# Mutating a nanobody against a DUF2577 domain-containing protein

The target was a DUF2577 domain-containing protein from Betaproteobacteria, possibly a single domain of it.

Target sequence: MESFKLSGQEGLIGTTIQIVIDKEAWLTRNKFEISSDFVGFIPKDALGARGKADEDKYPARGVPVDFDYGIVQSKCDIATRSSGVMRPRDNSGMSKFLKYSNAKIGDVVCITKTGERSFKIALVRR

Starting nanobody: QVQLQESGGGTVQPGGSLKLSCSAAPETTIRFLIMGWFRQAPGQEREFVAGIVLVVDFRYYADSVKGRFTISRDNAMNAVYLQMNSVKAEDTAVYYCAAARRGTLLANEKSYDYWGQGTQVTVSS

Predicted starting complex, target first:
């Protein structure tokens, strides 16, 4: 079993996952995605269905978590595909973050777990 | 070659205080994601003490030092500090500074690519 699944959410506090921006579509749409490899990083009850087709595996909405992008804060669940690919459901915060930081290909979105249901997001330049 | 340098080690009485410093020398353009302090007492495995995720200023502590030690950083430099208060005999150890550009697990020594030589802290009457 992966450490994310076994540790419980408190045991993951301080952990940072890194998401390389390697798709132009993410920059033109001002969004990023979180790989299914990190599903255990997120509280299980926060995983909601991305769309109708994903409701076989996830409830229509999960229980919200807190995202601190610095310039903006957002509270939302995680929009999850049946594949496990995830995205914060609130597009507004994520879009402001990527625009304000002037994100570019090769930059790294760092997501740090600061509490059981809270995350802080920052960009690190390549 | 980036090299971490610790300073501030020495002898301190129980209940006393000591401040450790760590910086990259020579200073470089490398931007670390995480920096941390580990310690190793004779006959013991090296253990995590405190760490910081620099980009978000998130600080995390081992239970054995929580409330007594404070990690801090210099925003202008790749430098971190460990303020040790209310020290105990069991804090006696060689303290190591560590850093990584891409480390994920703050408390896992395998996440760190750069290490200092260590500085001795001795808590004695």
């Amino acid at each position: 079993m992966e450490s994310f699944k076994l540790s419980g959410q408190e045991g993951l506090i301080g952990t940072t996952i890194q998401i390389v921006i390697d798709k132009e579509a993410w920059l033109t749409r001002n969004k990023f995605e979180i790989s299914s490899d990190f599903v255990g990083f997120i509280p299980k009850d926060a995983l909601g269905a991305r769309g109708k087709a994903d409701e076989d595996k996830y409830p229509a909405r999960g229980v919200p978590v807190d995202f601190d992008y610095g310039i903006v804060q957002s509270k939302c669940d995680i929009a999850t595909r049946s594949s496990g690919v995830m995205r914060p459901r609130d597009n507004s915060g994520m879009s402001k973050f990527l625009k304000y930081s002037n994100a570019k290909i090769g930059d790294v979105v760092c997501i740090t777990k600061t509490g059981e249901r809270s995350f802080k997001i920052a960009l690190v330049r390549r | 070659q980036v090299q971490l340098q610790e300073s501030g080690g020495g002898t301190v009485q129980p209940g006393g205080s000591l401040k450790l410093s760590c910086s990259a020398a020579p200073e470089t353009t490398i931007r670390f994601l995480i920096m941390g302090w580990f310690r190793q007492a004779p006959g013991q495995e090296r253990e995590f003490v405190a760490g910081i995720v620099l980009v978000v200023d998130f600080r995390y502590y081992a239970d054995s030092v929580k409330g007594r030690f404070t990690i801090s950083r210099d925003n202008a430099m790749n430098a971190v500090y460990l303020q040790m208060n209310s020290v105990k005999a069991e804090d006696t150890a060689v303290y190591y500074c560590a850093a990584a550009r891409r480390g994920t697990l703050l408390a896992n020594e395998k996440s760190y690519d750069y290490w200092g030589q260590g500085t001795q802290v001795t808590v004695s009457s």

The site comprised target loop residues between Phe4 and Ile13, the following strand from Gly14 to Gln18, and further strand residues between Cys110 and Val124. All structures and binding effects were computed, not measured. Numbering runs sequentially along each chain rather than by an antibody scheme.

Each design was made from, and compared with, the best so far, called the incumbent. The first incumbent was the starting nanobody, which could not be placed reliably on the target.

## Design 1: p.Leu105Glu

Replacing Leu105 in CDR3 with glutamate gave a large predicted gain. The binder now had a defined position, with Glu105 lying against target Ser7 and Gln9 and hydrogen bonding to the side chain and backbone of Ser7. A carboxylate probably suited this polar loop better than leucine's hydrocarbon side chain. This design became the incumbent.

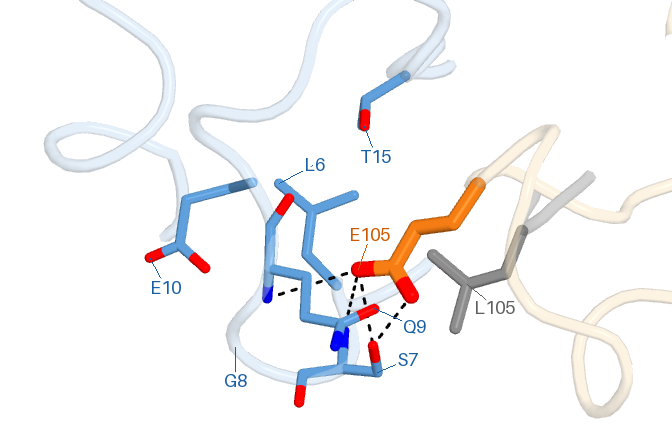
The p.Leu105Glu mutation beside target Ser7, Gln9 and Thr15, with the old side chain gray, the new one orange and target residues blue. Only one of the repeated predictions is pictured each time, with dashes for its possible hydrogen bonds; the discussion ignores those that don't recur across predictions.

## Design 2: p.Leu33Ala/p.Asp57Asn/p.Arg102Tyr/p.Thr104Gly

These mutations produced a large predicted loss and were discarded. In the incumbent, binder Leu33 and the Arg102 backbone engaged target Gln18, while Asp57 grazed target Lys120. Binder Thr104 rested on target Leu6 and Thr16, pairing backbones with the latter. The variant had no dependable placement, so no single mutation could be blamed.

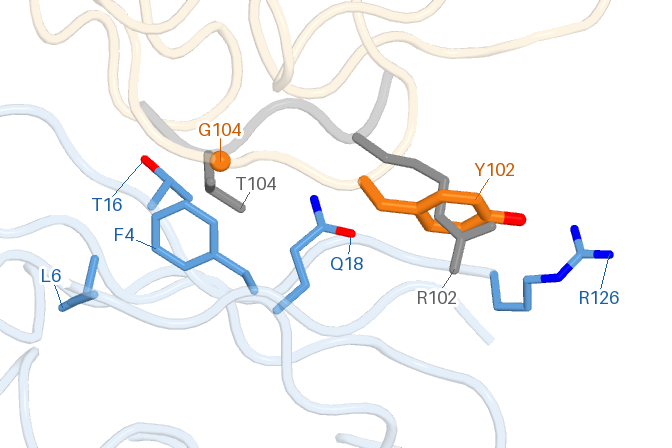
The p.Arg102Tyr/p.Thr104Gly mutations with target Phe4, Leu6, Thr16 and Gln18.

## Design 3: p.Thr104Gln

Glutamine at 104 left predicted binding essentially unchanged, and the incumbent stayed. Gln104 gave up threonine's contacts and only brushed target Gly14 and Thr15, but binder Gly103 took over the backbone bond to Thr16. Binder Val53 settled against target Gly14 and Thr112, while contacts made by binder Val55, Phe58 and Arg102 were lost. The changes apparently balanced.

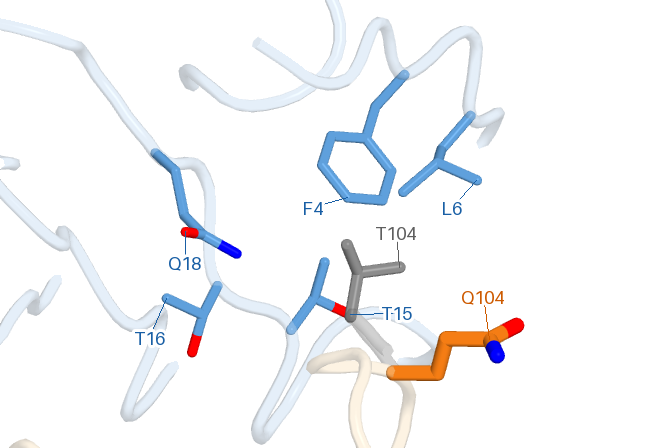
The p.Thr104Gln mutation with target Leu6, Thr15 and Thr16.

## Design 4: p.Leu33Val/p.Val53Gly/p.Val56Ile/p.Tyr60Leu

A large predicted loss ruled out this combination. Binder Val56 had nestled among target Thr112, Lys120 and Ala122, with Val53 making light contact nearby. Binder Tyr60 had covered target Ile13, and Leu33 had met target Gln18. Shrinking three side chains while enlarging another may have spoiled the fit, although the variant's position was too uncertain to tell.

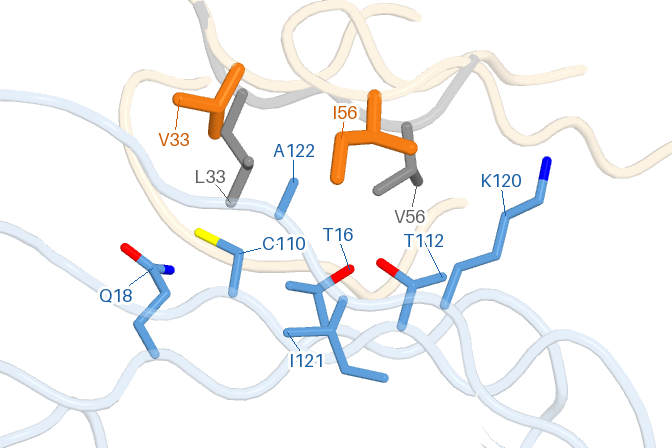
The p.Leu33Val/p.Val56Ile mutations laid onto the incumbent's pose, with target Gln18, Thr112, Lys120 and Ala122.

## Design 5: p.Val55Leu

Lengthening Val55 in CDR2 to leucine caused a large predicted loss. Valine had sat against target Ala122 and Val124, whereas the leucine variant lacked a credible bound arrangement. Both residues are hydrophobic, so this patch seemed sensitive to size or branching. Valine was retained.

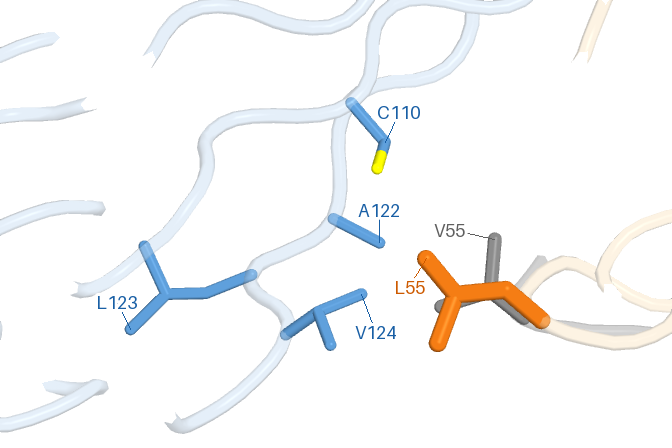
The p.Val55Leu mutation with target Cys110, Ala122 and Val124.

## Design 6: p.Phe58Asn

Asparagine in place of Phe58 in CDR2 brought a large predicted loss and was dropped. The ring had spanned target Ile13, Gly14, Thr112 and Thr114, and without it the binder's placement became uncertain. A small polar amide probably could not replace a broad nonpolar face against isoleucine and the threonine methyl groups.

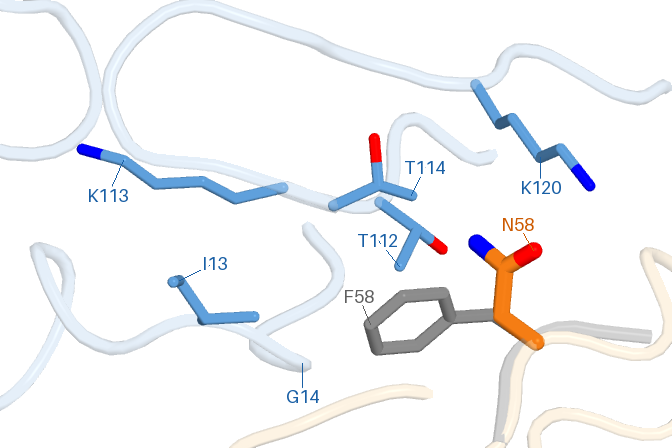
The p.Phe58Asn mutation laid onto the incumbent's pose, with target Ile13, Gly14, Thr112 and Thr114.

## Design 7: p.Leu33Ile/p.Val53Leu/p.Glu105Arg/p.Leu106Thr

The result was a large predicted loss, and the incumbent stood. Binder Glu105 had bonded to target Ser7 and Leu106 had leaned on target Gly14, while binder Leu33 and Val53 touched the same strand. No reliable complex emerged. Charge reversal at 105 was a plausible cause, but it was not tested alone.

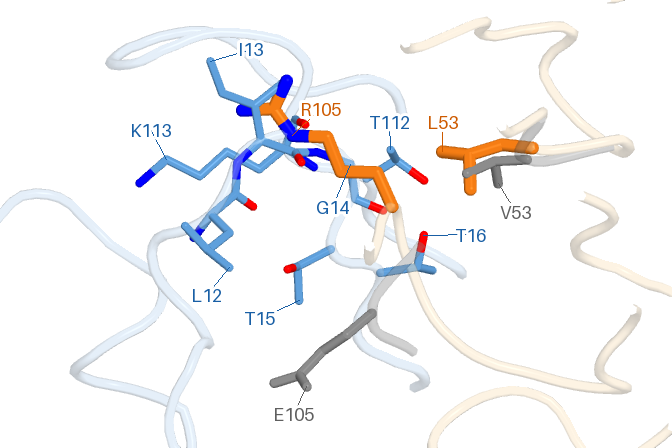
The p.Val53Leu/p.Glu105Arg mutations laid onto the incumbent's pose, with target Gly14, Thr15, Thr16 and Thr112.

## Design 8: p.Glu105Asn

Exchanging Glu105 for asparagine yielded a large predicted gain and a new incumbent. The side chain left target Ser7 and Gln9 and hydrogen bonded to Thr15. Binder Leu106 gained a backbone-to-backbone bond with target Gly14, and Asn108 met target Gln9, although Thr104 lost its packing against target Thr16. The shorter, neutral amide may have let CDR3 align more closely with the strand.

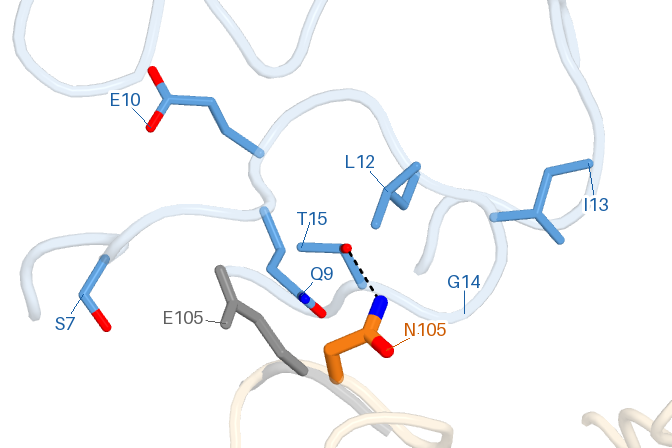
The p.Glu105Asn mutation with target Ser7, Gln9, Gly14 and Thr15.

## Design 9: p.Leu33Phe

Phenylalanine at 33 in CDR1 led to a large predicted loss, so leucine stayed. Leucine had contacted target Thr16 and Gln18; the ring kept Thr16 but traded Gln18 for Cys110. Losing Gln18 may have mattered, though this modest exchange did not clearly explain so large an effect.

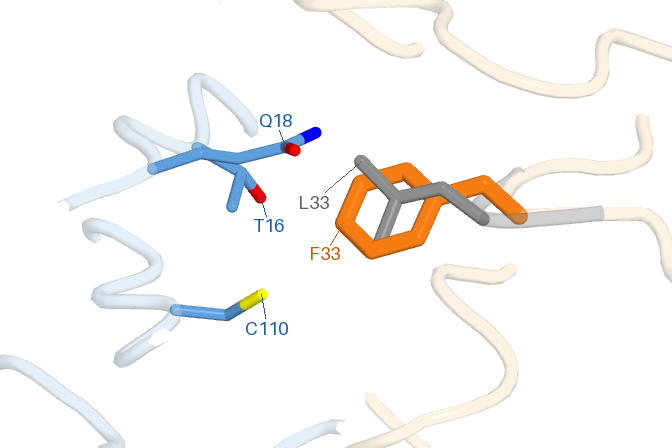
The p.Leu33Phe mutation with target Thr16, Gln18 and Cys110.

## Design 10: p.Leu33Phe/p.Arg101Thr/p.Thr104Gln/p.Leu106Val

Together these mutations gave a predicted gain, and all were carried forward. Binder Phe33 now reached target Cys110 while keeping both Thr16 and Gln18. Binder Gln104 preserved the contact with target Leu6 and the backbone bond to Thr16. Val106 kept the backbone bond to target Gly14 and added packing there, while binder position 101 had no persistent contact before or after.

Elsewhere, binder Asn105 gained packing against target Thr15 and a bond to the Ile13 backbone, whereas Val55 left target Ala122 and Phe58 left target Gly14. The effect of Phe33 apparently depended on its companions, and no one mutation could take the credit.

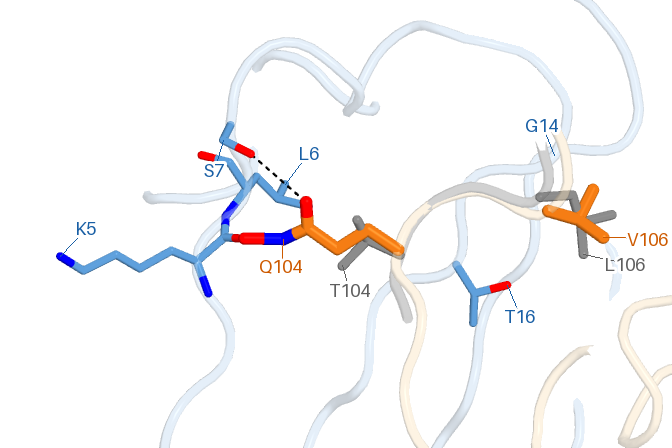
The p.Thr104Gln/p.Leu106Val mutations with target Leu6, Gly14 and Thr16.

## Design 11: p.Phe33Ser/p.Val56Ile/p.Phe58Thr/p.Val106His

This set was rejected after a large predicted loss, with no trustworthy complex. It removed the binder rings that had covered target Thr16 and Ile13, and enlarged the valines facing target Ala122 and Gly14. Lost nonpolar surface, crowding or both could have been responsible.

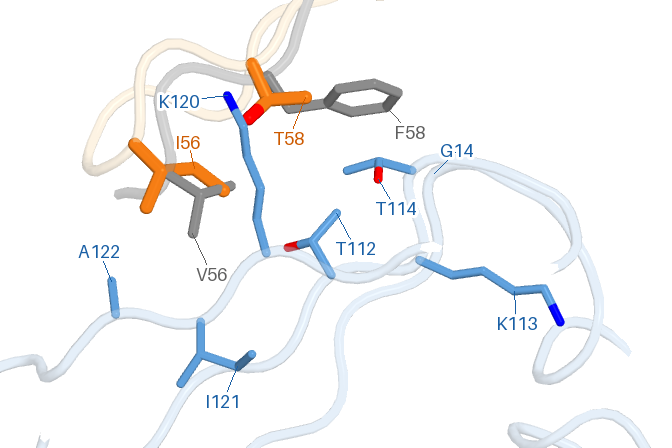
The p.Val56Ile/p.Phe58Thr mutations laid onto the incumbent's pose, with target Thr112, Thr114, Lys120 and Ala122.

## Design 12: p.Arg102Gly

Reducing Arg102 in CDR3 to glycine made no appreciable predicted difference. Arginine had only skimmed target Phe4, and glycine made no lasting contact, suggesting that the side chain contributed little. The incumbent was kept.

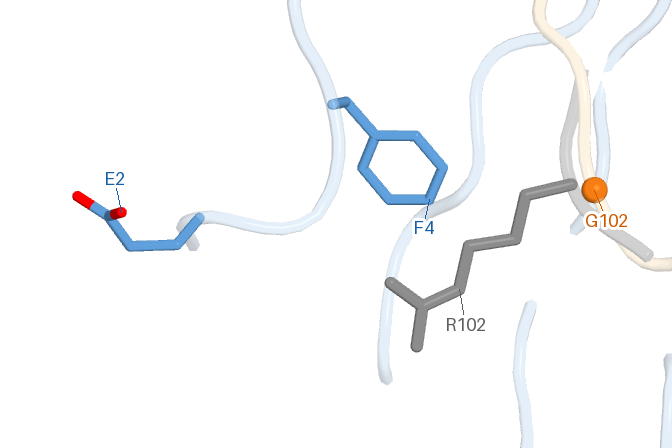
The p.Arg102Gly mutation with target Glu2 and Phe4.

## Design 13: p.Arg59Thr

With threonine replacing Arg59, predicted binding stayed about level, and the mutation was not adopted. Neither residue steadily touched the target, even though their CDR2 neighbours Phe58 and Tyr60 both did.

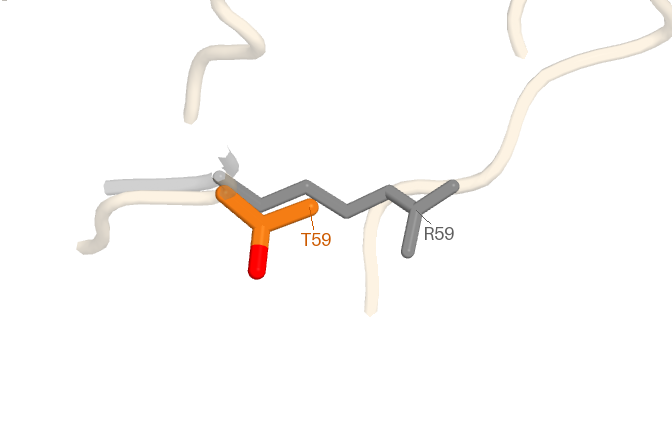
The p.Arg59Thr mutation, with no target residue near enough to draw.

## Design 14: p.Arg31Lys/p.Val56Thr/p.Arg102Lys/p.Val106Tyr

A large predicted loss followed these mutations, leaving the incumbent in place. The variant could not be positioned with confidence. Binder Arg31 and Arg102 had made little or no contact, so suspicion fell on the other changes. Thr56 introduced a hydroxyl where valine had met target Ile121 and Ala122, and Tyr106 added bulk where valine had met target Gly14.

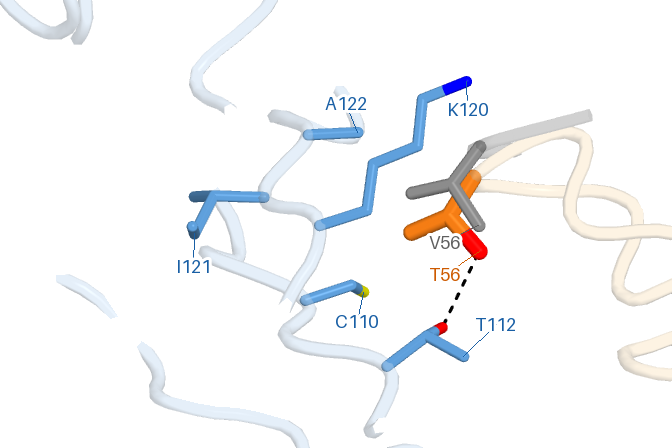
The p.Val56Thr mutation with target Thr112, Lys120, Ile121 and Ala122.

## Design 15: p.Val106Ile

Isoleucine at 106 incurred a large predicted loss and was set aside. It still touched target Gly14, but the backbone bond disappeared, as did the packing of binder Asn105 against target Thr15. Size alone was an unlikely cause, since leucine had supported that bond. Extra length combined with branching near the backbone may have displaced the loop.

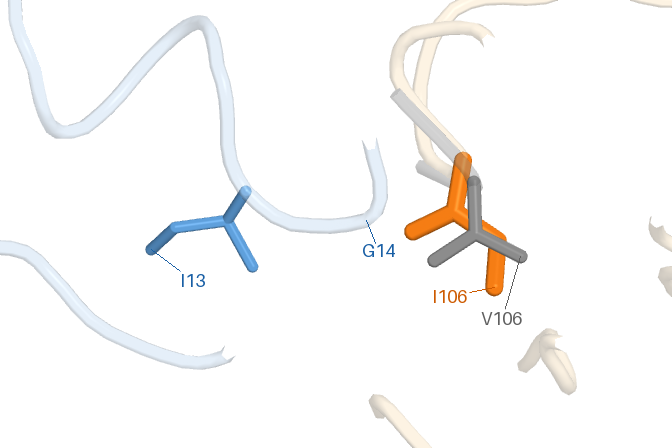
The p.Val106Ile mutation with target Ile13 and Gly14.

## Design 16: p.Asn105Ser

Shortening Asn105 to serine resulted in a large predicted loss, and asparagine remained. Serine bonded to the backbone of target Gly11 and Ile13 and, through its own backbone, to Thr15, but lacked asparagine's packing against Gln9 and Thr15. Binder Gln104 lost its contact with target Leu6 and its backbone bond to Thr16. In CDR2, Val56 left target Ala122 and gained a bond to Lys120, and Phe58 regained target Gly14. The new contacts apparently did not compensate for the disturbed strand pairing.

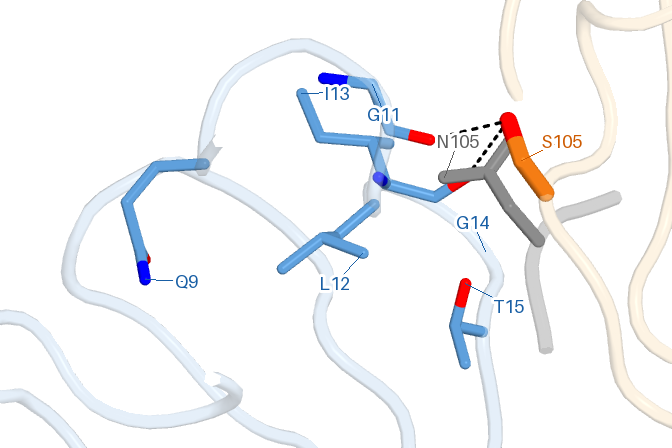
The p.Asn105Ser mutation with target Gln9, Gly11, Ile13 and Thr15.

## What the target wants from a binder

Design 10 was the best overall, carrying p.Leu33Phe/p.Arg101Thr/p.Thr104Gln/p.Leu105Asn/p.Leu106Val. It showed a large predicted gain over the start and a confidently modelled interface.

Final nanobody: QVQLQESGGGTVQPGGSLKLSCSAAPETTIRFFIMGWFRQAPGQEREFVAGIVLVVDFRYYADSVKGRFTISRDNAMNAVYLQMNSVKAEDTAVYYCAAATRGQNVANEKSYDYWGQGTQVTVSS

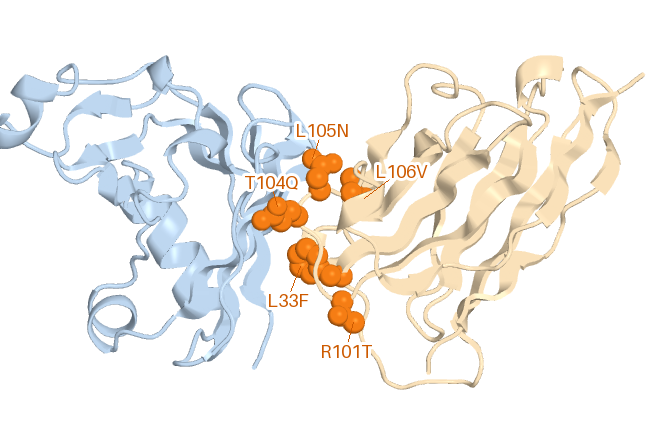
The whole final complex, with the target pale blue, the binder pale orange and side chains that differ from the start as orange spheres.

The predictions favored a CDR3 whose backbone at 104 and 106 paired with target Thr16 and Gly14. Between these positions, asparagine at 105 did best, bonding to target Ile13 and Thr15. Compact valine suited 106, while 104 accepted threonine or glutamine.

They also favored closely fitted nonpolar side chains in CDR2: valines at 55 and 56 against the target strands bearing Cys110 and Ala122, and aromatic rings at 58 and 60 over target Ile13, although 56 and 60 were never varied alone. Phenylalanine at 33 was favored only alongside CDR3 changes. The arginines at 59 and 102 appeared dispensable.

The predictions argued against leucine at 55, a small polar residue at 58, serine at 105 and isoleucine at 106. On this surface, even one added methylene group could bring a large predicted loss.